A protein surface of strand edges and helix flanks poses a mixed chemical problem. Its backbone groups and charged side chains give up water at a cost unless they find polar partners, while its hydrocarbon patches call for a close fit. Here such a surface belonged to a bacterial dephospho-CoA kinase, an enzyme of coenzyme A synthesis, and the binder was a nanobody. Nothing was measured: all structures and binding effects were computed predictions.

Target sequence: MKIIGIGGMNGSGKDTVAKYLSEKFGFLNASATEMFLEELKKRGWPPDRESKRKLSAEWRREFGLGVIVDKGVELFNADPKKYKGLAVGSLRNPGEADRVHELGGIMLWVDAEPSIRYERIQKNLAERKGTHVEENKTFEEFLAEEKAEMKHSGDAATLSMGDVKARADITLDNSANVDSFKKTIEKALAAYL

Starting nanobody: QVQLVESGGGSVQAGGSLRLSCAASGTTLSIFVVGWFRQAPGKEREGVAALFANTGYTYYADSVKGRFTVSLDNAKNTVYLQMNSLKPEDTALYYCAALVTRGGTISGPDADLYWGQGTQVTVSA

Predicted complex (target, then binder):
């Protein structure tokens, strides 16, 4: 079974990788975000940050640090002839990246120019809220927050981001258009796919 | 500019061994991902091995796993494919391909996969 774990910077468009692997190469697209949302619905819990944090802590305690990858493997094994491989998106914990490697998979990190990521995030917020007067972070504030998240000492959030990136076998840039990015994915994974 | 040159191909009897080399020249950039591919007559080109230099992770197709080993000599900018226990089914034109990058990040507009011209491997029964 081919396994590809995917992490990346906020606003990088990292979901495009798993979608493309599913559409073009017949991979199962196993999203961490969708797994959490499905479980919260089953429990009748609101899809808010506190409920996600509580569920994440419970799953790690009960099933270990690679729980998202392991749940993706369970989905794949339910019908192993249906898919050519497993793509596990939205990985934010180094334990998940380690689990991908233990299973013989590869880790991808998706990035884009900070200004482009900032614009993508701002556009998404504006479209959801329908206003331009959202509590906007400046570009400088956005950069400062990202730097804090990427620090590798002591902080669970910083530990998650920087340590996942450090485990990436490939780093991909999604600053250009989607068609260019799809070609980049194909080139980077040519011998693996 | 960047050139990949394969060598080490040839004819061998089944059960024999060959070592392919792929030397990169024309650049001071580091090799980031290397793939070995093969194409047998009348078949599509297939990937057989890959090396991801950032982590040292290696991948092998099921048809060659346990028999082939990929390695990288960073000092010589040369990639090797050690092929052991060769079978007639391994007869093909073998290519190396490489992604080179300045910073370890692959960008769509600047991402180029460079190909060698190929080296023939023939395995007789």
């Amino acid at each position: 079974m081919k396994i590809i774990g995917i992490g990346g910077m906020n606003g990088s468009g990292k979901d495009t990788v798993a979608k493309y692997l599913s559409e073009k190469f017949g991979f199962l697209n196993a999203s961490a975000t969708e797994m959490f949302l499905e479980e919260l619905k089953k429990r009748g819990w609101p899809p808010d940050r506190e409920s996600k944090r509580k569920l994440s802590a419970e799953w790690r305690r009960e099933f270990g640090l690679g729980v998202i990858v392991d749940k993706g493997v369970e989905l794949f094994n339910a019908d192993p002839k249906k898919y050519k491989g497993l793509a596990v998106g939205s990985l934010r914990n180094p334990g998940e990246a380690d689990r991908v490697h233990e299973l013989g998979g590869i880790m991808l990190w998706v990035d884009a120019e900070p200004s482009i990521r900032y614009e993508r995030i701002q556009k998404n917020l504006a479209e959801r809220k329908g206003t331009h007067v959202e509590e906007n972070k400046t570009f400088e504030e956005f950069l400062a927050e990202e730097k804090a998240e990427m620090k590798h000492s002591g902080d669970a959030a910083t530990l998650s981001m920087g340590d996942v990136k450090a485990r990436a076998d490939i780093t991909l840039d999604n600053s250009a258009n989607v068609d260019s990015f799809k070609k980049t994915i194909e080139k980077a994974l040519a011998a693996y796919l | 500019q960047v050139q990949l040159v394969e060598s080490g191909g040839g004819s061998v009897q089944a059960g024999g061994s060959l070592r392919l080399s792929c030397a990169a020249s024309g650049t001071t950039l580091s090799i980031f991902v290397v793939g070995w591919f093969r194409q047998a007559p009348g078949k599509e080109r297939e990937g057989v091995a890959a090396l991801f230099a950032n982590t040292g992770y290696t991948y092998y197709a099921d048809s060659v796993k346990g028999r082939f080993t990929v390695s990288l000599d960073n000092a010589k900018n040369t990639v090797y494919l050690q092929m052991n226990s060769l079978k007639p089914e391994d007869t093909a034109l073998y290519y190396c391909a490489a992604l080179v990058t300045r910073g370890g990040t692959i960008s769509g507009p600047d991402a180029d996969l460079y190909w060698g011209q190929g080296t023939q491997v023939t395995v007789s029964a």

Residues are numbered sequentially along each chain, not by an antibody scheme. Every swap was in the binder, and each mutant was made from, and compared with, the best design so far, called the incumbent.

The first mutant carried G108Y in CDR3, where the glycine backbone hydrogen-bonded to target T184. The score was essentially unchanged, and the starting design remained the incumbent. Y108 kept that bond and lay against target S180 and K183. There was evidently room for a ring, but little to gain from it.

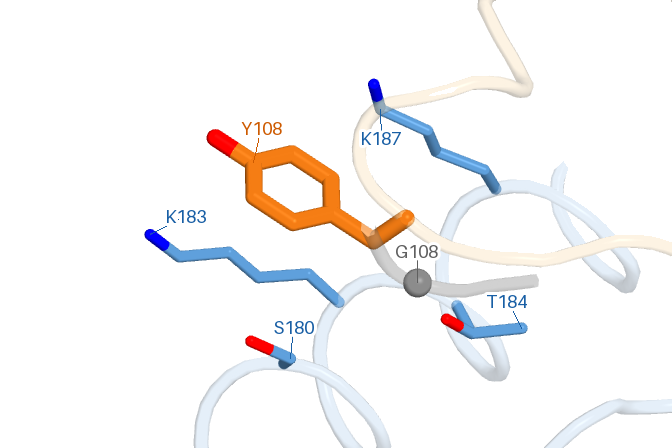
G108Y near target S180, K183 and T184, with the old side chain gray, the new one orange and target residues blue. Throughout, dashed lines are the polar contacts of just the one model drawn; the discussion ignores those that don't recur across predictions.

F52R and Y57W came together in CDR2. F52 had rested on target I106, D169 and I170, while Y57 touched target G104 and I106 and bonded to the G104 backbone. The mutant was far inferior by the score and was dropped. No reliable pose emerged. Burying a charge between two isoleucines was a plausible cause, although the tryptophan could also have contributed.

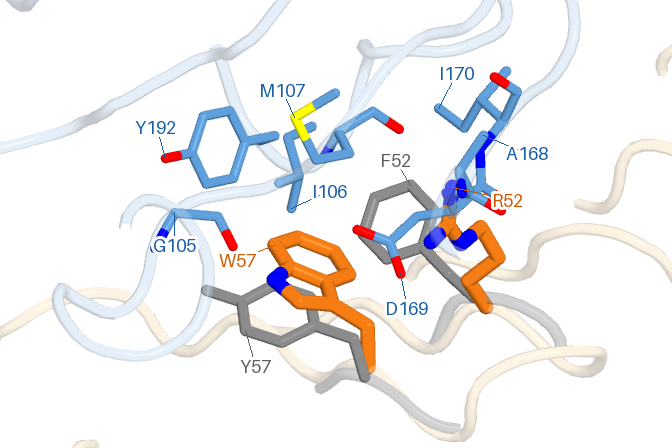
F52R and Y57W, laid onto the earlier pose, near target I106, D169 and I170.

Another pair combined G35F, at a CDR1 position that grazed target A191, with G108L, at the glycine bonded to target T184. The calculation disfavored it, and the incumbent stayed. F35 reached A191, while L108 settled among target I170, L172, T184 and A188 and made the backbone bonds to T171 and D173 that binder I106 had made. Binder F32, L99 and T105 each lost a contact. CDR3 had apparently slipped along the target strand, though neither swap could be blamed alone.

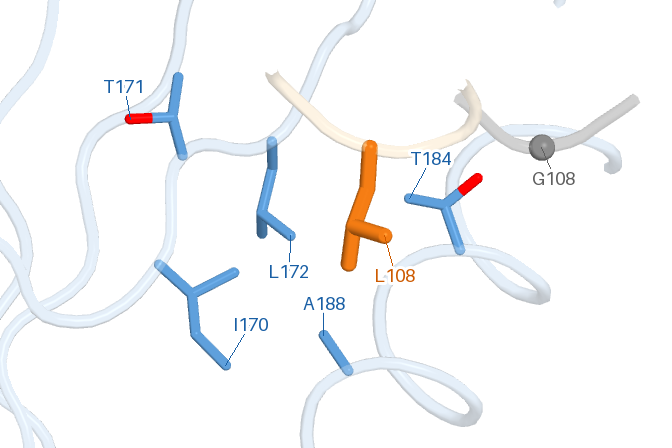
G108L near target I170, L172, T184 and A188, with the old binder laid onto the new pose.

Y57R replaced the CDR2 tyrosine beside target G104 and I106, and S107R replaced a CDR3 serine hydrogen-bonded to target D173. This mutant was predicted to bind better and became the incumbent. R57 formed a salt bridge with target D169 and hydrogen bonds to H101 and the G105 backbone, while R107 formed a salt bridge with D173. Pairing positive charges with the aspartates probably helped, but the two contributions were not separated.

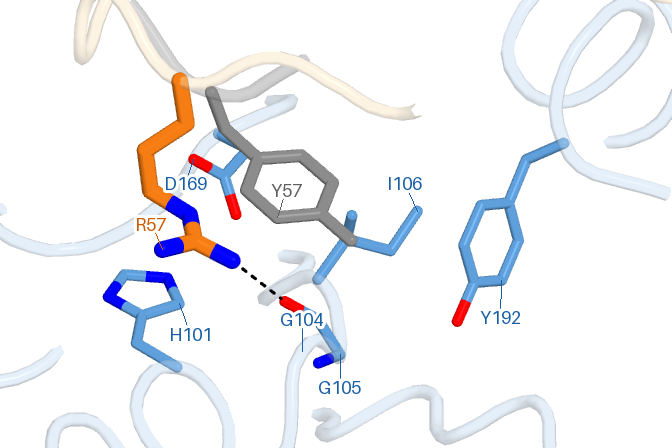
Y57R near target H101, G105 and D169.

F32Y added a hydroxyl to the CDR1 ring that lay on target I170. The calculation favored the swap, and it was carried forward. Y32 preserved the packing and hydrogen-bonded to the backbone of target T171. Binder V33 also reached I170, and R57 gained a bond to the target H101 backbone. The hydroxyl likely satisfied a polar group on the strand without sacrificing the ring's fit.

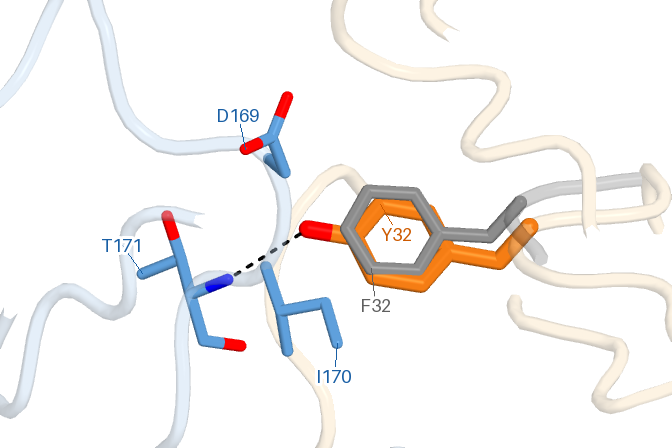
F32Y beside target I170 and T171.

T105I altered a CDR3 threonine lying along target T171, L172 and D173. It was predicted to be harmless but no improvement, and was not retained. Isoleucine touched the same residues, suggesting that the threonine hydroxyl mattered little.

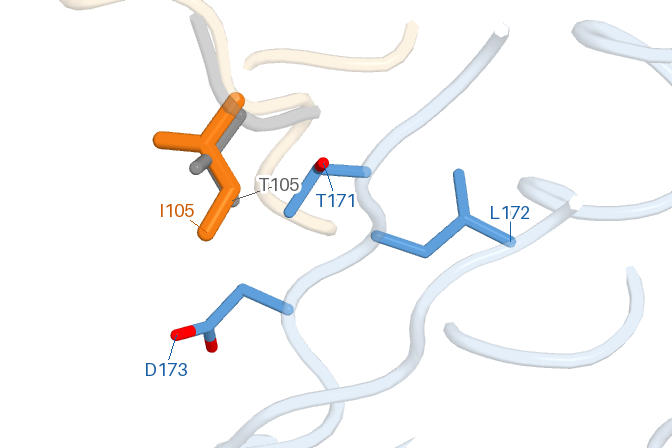
T105I along target T171, L172 and D173.

R57G removed the arginine that engaged target H101, G105 and D169. The score hardly moved, and the incumbent kept R57. Glycine only brushed D169, so an elaborate polar network had proved dispensable, perhaps because water competed well for those groups. This hinted that the earlier gain owed more to R107, without establishing it.

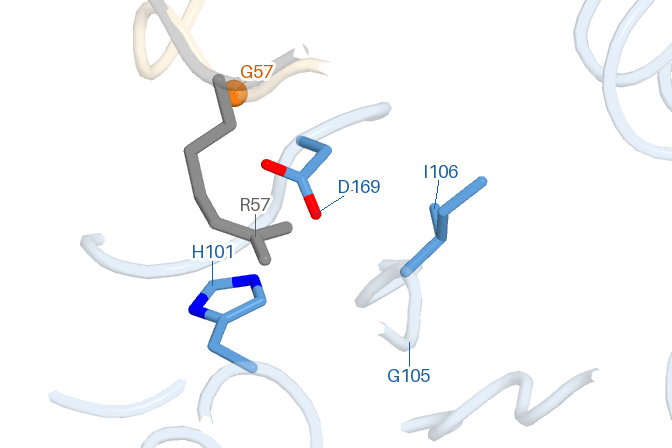
R57G near target H101, G105 and D169.

The next mutant combined F52T, G104E, A111L and L113R. F52 had covered target I106, D169 and I170. In CDR3, binder G104 grazed target T171, the A111 backbone bonded to target K187, and L113 lay against that lysine. Predicted binding was much worse, and the set was discarded. The complex could not be modelled with confidence. A smaller side chain at 52 or a positive charge beside K187 might have been responsible, but the swaps were confounded.

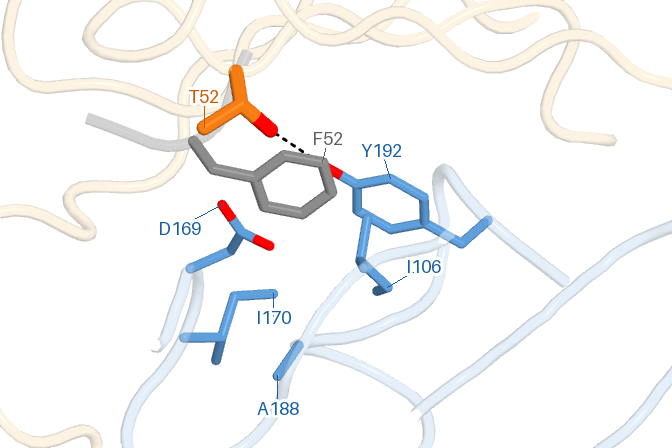
F52T near target I106, D169 and I170.

T55S took a methyl group from the CDR2 threonine that touched and hydrogen-bonded to target D169. The calculation was indifferent, so threonine stayed. Serine maintained both interactions, suggesting that the methyl was expendable. Binder R57 lost its bonds to the target H101 and G105 backbones at no evident cost.

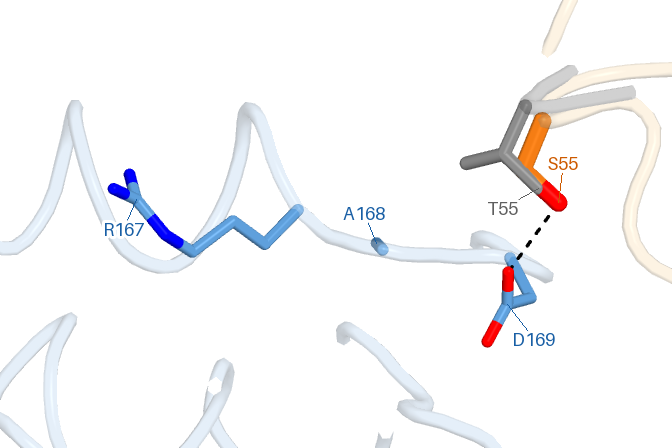
T55S beside target A168 and D169.

T105I then returned with I106V. T105 ran along target T171 to D173, while binder I106 paired its backbone with T171 and D173 and packed against target L172 and T184. The mutant scored about level with the incumbent and was set aside. Both new residues kept those contacts. Valine, branched and nonpolar like isoleucine, seemed large enough for the job.

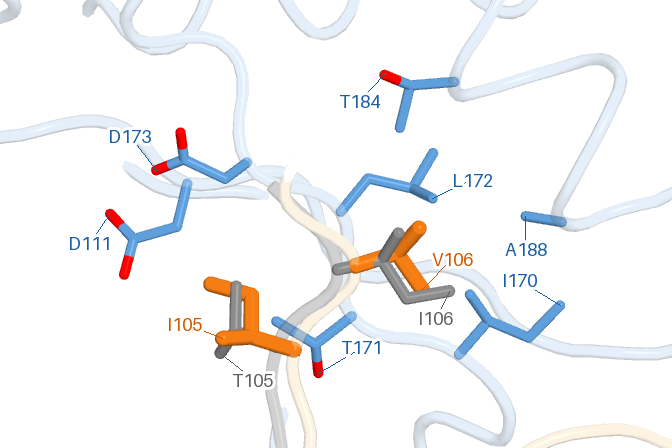
T105I and I106V near target T171, L172, D173 and T184.

N54R, T55E, Y59L and L113E were introduced together. In CDR2, N54 had bonded to the backbone of target A168, T55 to target D169, and Y59 had leaned on target Y192. In CDR3, L113 touched target K187. The calculation strongly disfavored the combination, leaving the incumbent in place. R54 kept the backbone bond, and L59 contacted target I106 and Y192. However, E55 lost the bond to D169, E113 scarcely reached K187, and binder A111 lost its bond to that lysine. Repulsion between E55 and D169 was one likely contributor.

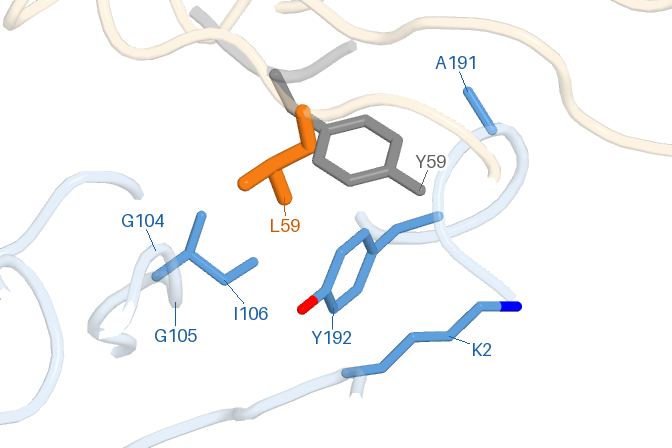
Y59L near target I106 and Y192.

Another mutant joined V34A and G108A to T105I and I106V. V34 in CDR1 had no stable target contact, G108 now only skirted target D173, S180 and T184, and binder residues 105 and 106 lay along target T171 to D173. This combination was superior by the score and became the incumbent.

I105 and V106 retained their predecessors' contacts, while the new alanines hardly met the target. Elsewhere, binder A50 reached target A191, and Y59 gained contact with target G104 and a bond to the G105 backbone, although R57 lost its salt bridge. Since the swaps at 105 and 106 had been neutral as a pair, the alanines, alone or with that pair, may have subtly reseated the binder. Their own contacts did not explain the gain.

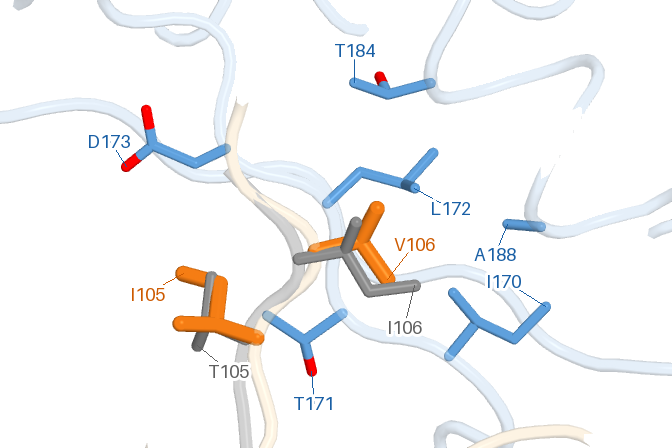
T105I and I106V against target T171, L172, D173 and T184.

V33T and F52Y each introduced a hydroxyl, the first where valine touched target I170 and the second where phenylalanine covered target I106, D169 and I170. The pair was predicted to be harmful and was rejected. Both residues kept their packing, and Y52 even bonded to the backbone of target A188, though binder Y59 lost contact with target G104. Stripping water from one or both hydroxyls may have cost more than the new bond returned.

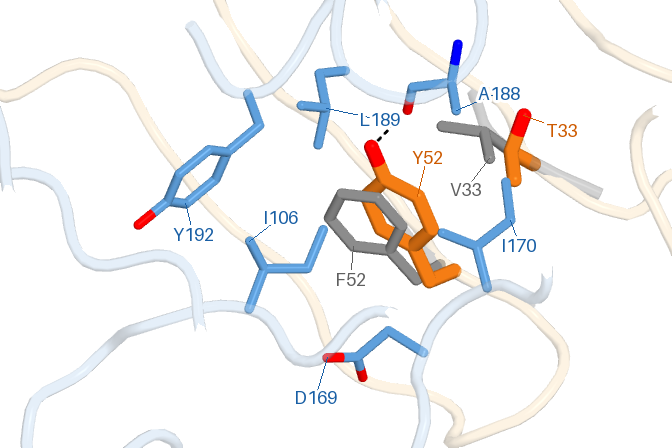
V33T and F52Y near target I106, I170 and A188.

F52L placed an aliphatic side chain at the same spot over target I106, D169 and I170. Predicted binding was about the same, and F52 remained. Leucine reached all three residues, which suggested that nonpolar bulk mattered more here than aromaticity.

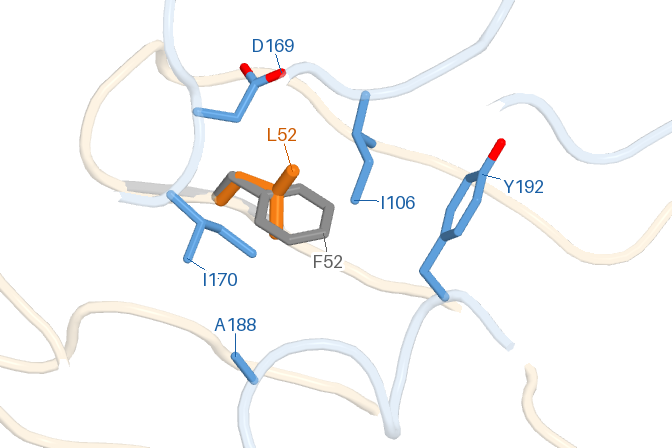
F52L near target I106, D169 and I170.

V106F enlarged the CDR3 residue that sat against target L172 and T184 and paired with the T171 and D173 backbone. The mutant was inferior by the score, so valine was kept. The backbone bonds survived, but the ring left L172 and lay on target T184, K187 and A188. It was probably too large for the space that suited valine and isoleucine.

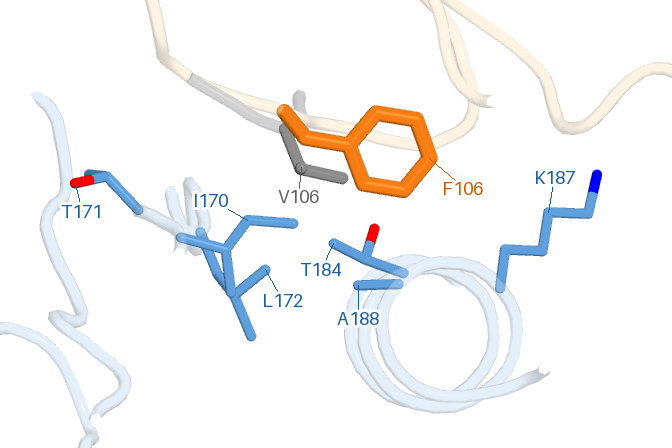
V106F among target L172, T184, K187 and A188.

I105H put an imidazole where isoleucine had spanned target T171, L172 and D173. The calculation showed no clear preference, and the incumbent stood. Histidine touched only T171, while binder V106 reached target A188 and R107 gained a salt bridge to target E113. Position 105 appeared tolerant, possibly helped by its neighbors' adjustments.

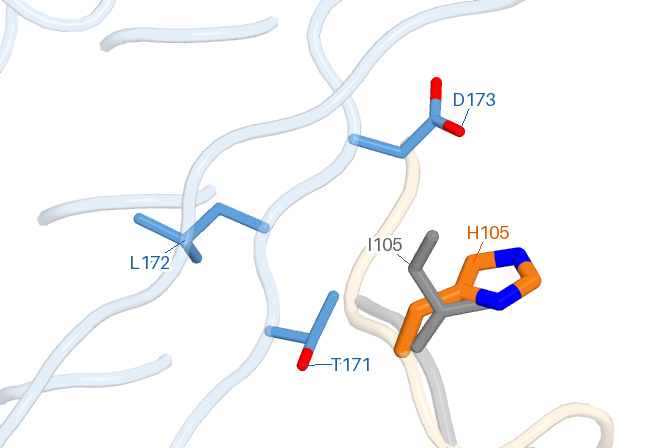
I105H beside target T171, L172 and D173.

G104Q and V106K changed the binder glycine that grazed target T171 and the valine seated against target L172 and T184. This mutant was predicted to bind far worse and was abandoned. Neither new residue held a lasting contact, and binder I105 also came away from the target strand. A lysine charge probably suited the site beside L172 poorly, although losing glycine's flexibility might also have distorted the loop.

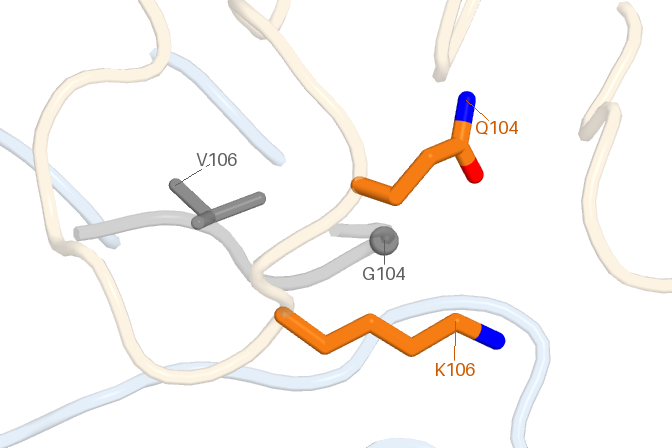
G104Q and V106K, with the old binder laid onto the new pose.

Y59K was paired with V106G. Y59 had covered target G104, G105, I106 and Y192 and bonded to the G105 backbone, while V106 held the target strand around L172. The pair was heavily disfavored by the calculation and was not adopted. K59 still touched Y192 and bonded to the target G104 backbone, but G106 lost all steady contact, backbone pairing included, and binder I105 left target T171 and L172. The valine side chain may have been needed to hold the backbone in place, though the lost tyrosine could have shared the blame.

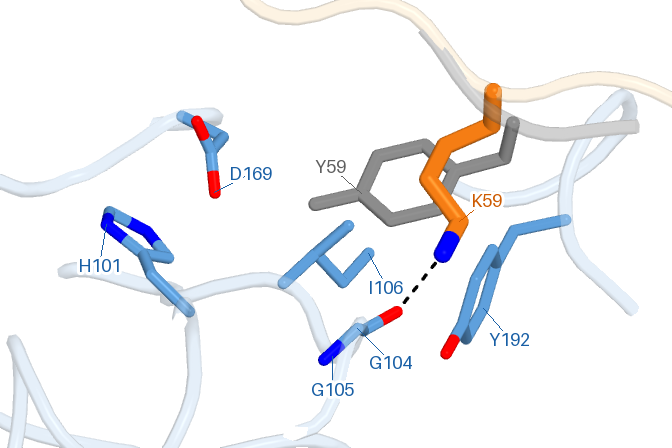
Y59K near target G104, I106 and Y192.

The best design overall carried F32Y, V34A, Y57R, T105I, I106V, S107R and G108A. It was far superior to the starting nanobody by the score, and its interface was modelled with confidence.

Final nanobody: QVQLVESGGGSVQAGGSLRLSCAASGTTLSIYVAGWFRQAPGKEREGVAALFANTGRTYYADSVKGRFTVSLDNAKNTVYLQMNSLKPEDTALYYCAALVTRGGIVRAPDADLYWGQGTQVTVSA

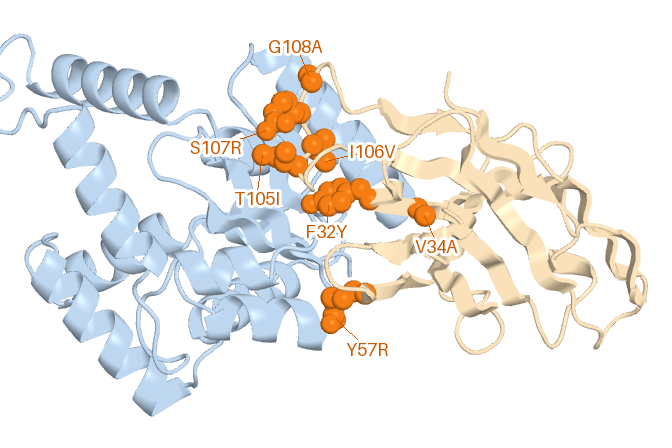
The final complex, with the target pale blue, the binder pale orange and side chains that differ from the start as orange spheres.

The predictions favored a binder built around the target strand from D169 to D173. Binder position 106 was best filled by valine or isoleucine, packed against target L172 and T184 with its backbone paired to T171 and D173. Position 52 suited phenylalanine or leucine over target I106 and I170, and tyrosine at 32 combined packing on I170 with a bond to the T171 backbone. The favored design also placed R107 against target D173, a small hydroxyl side chain at 55 against D169, and Y59 over target I106 and Y192. Binder F37, A50, L99, D112 and L113 met the target helix from K187 to A191. Positions 57 and 105 were permissive.

The clearest thing to avoid was an aromatic ring at 106. Lysine or glycine there, polar residues at 52 and an acid at 55 were also suspect, though each was seen only alongside other swaps. Throughout, the predictions favored keeping the nonpolar anchors and backbone pairing intact over simply adding contacts.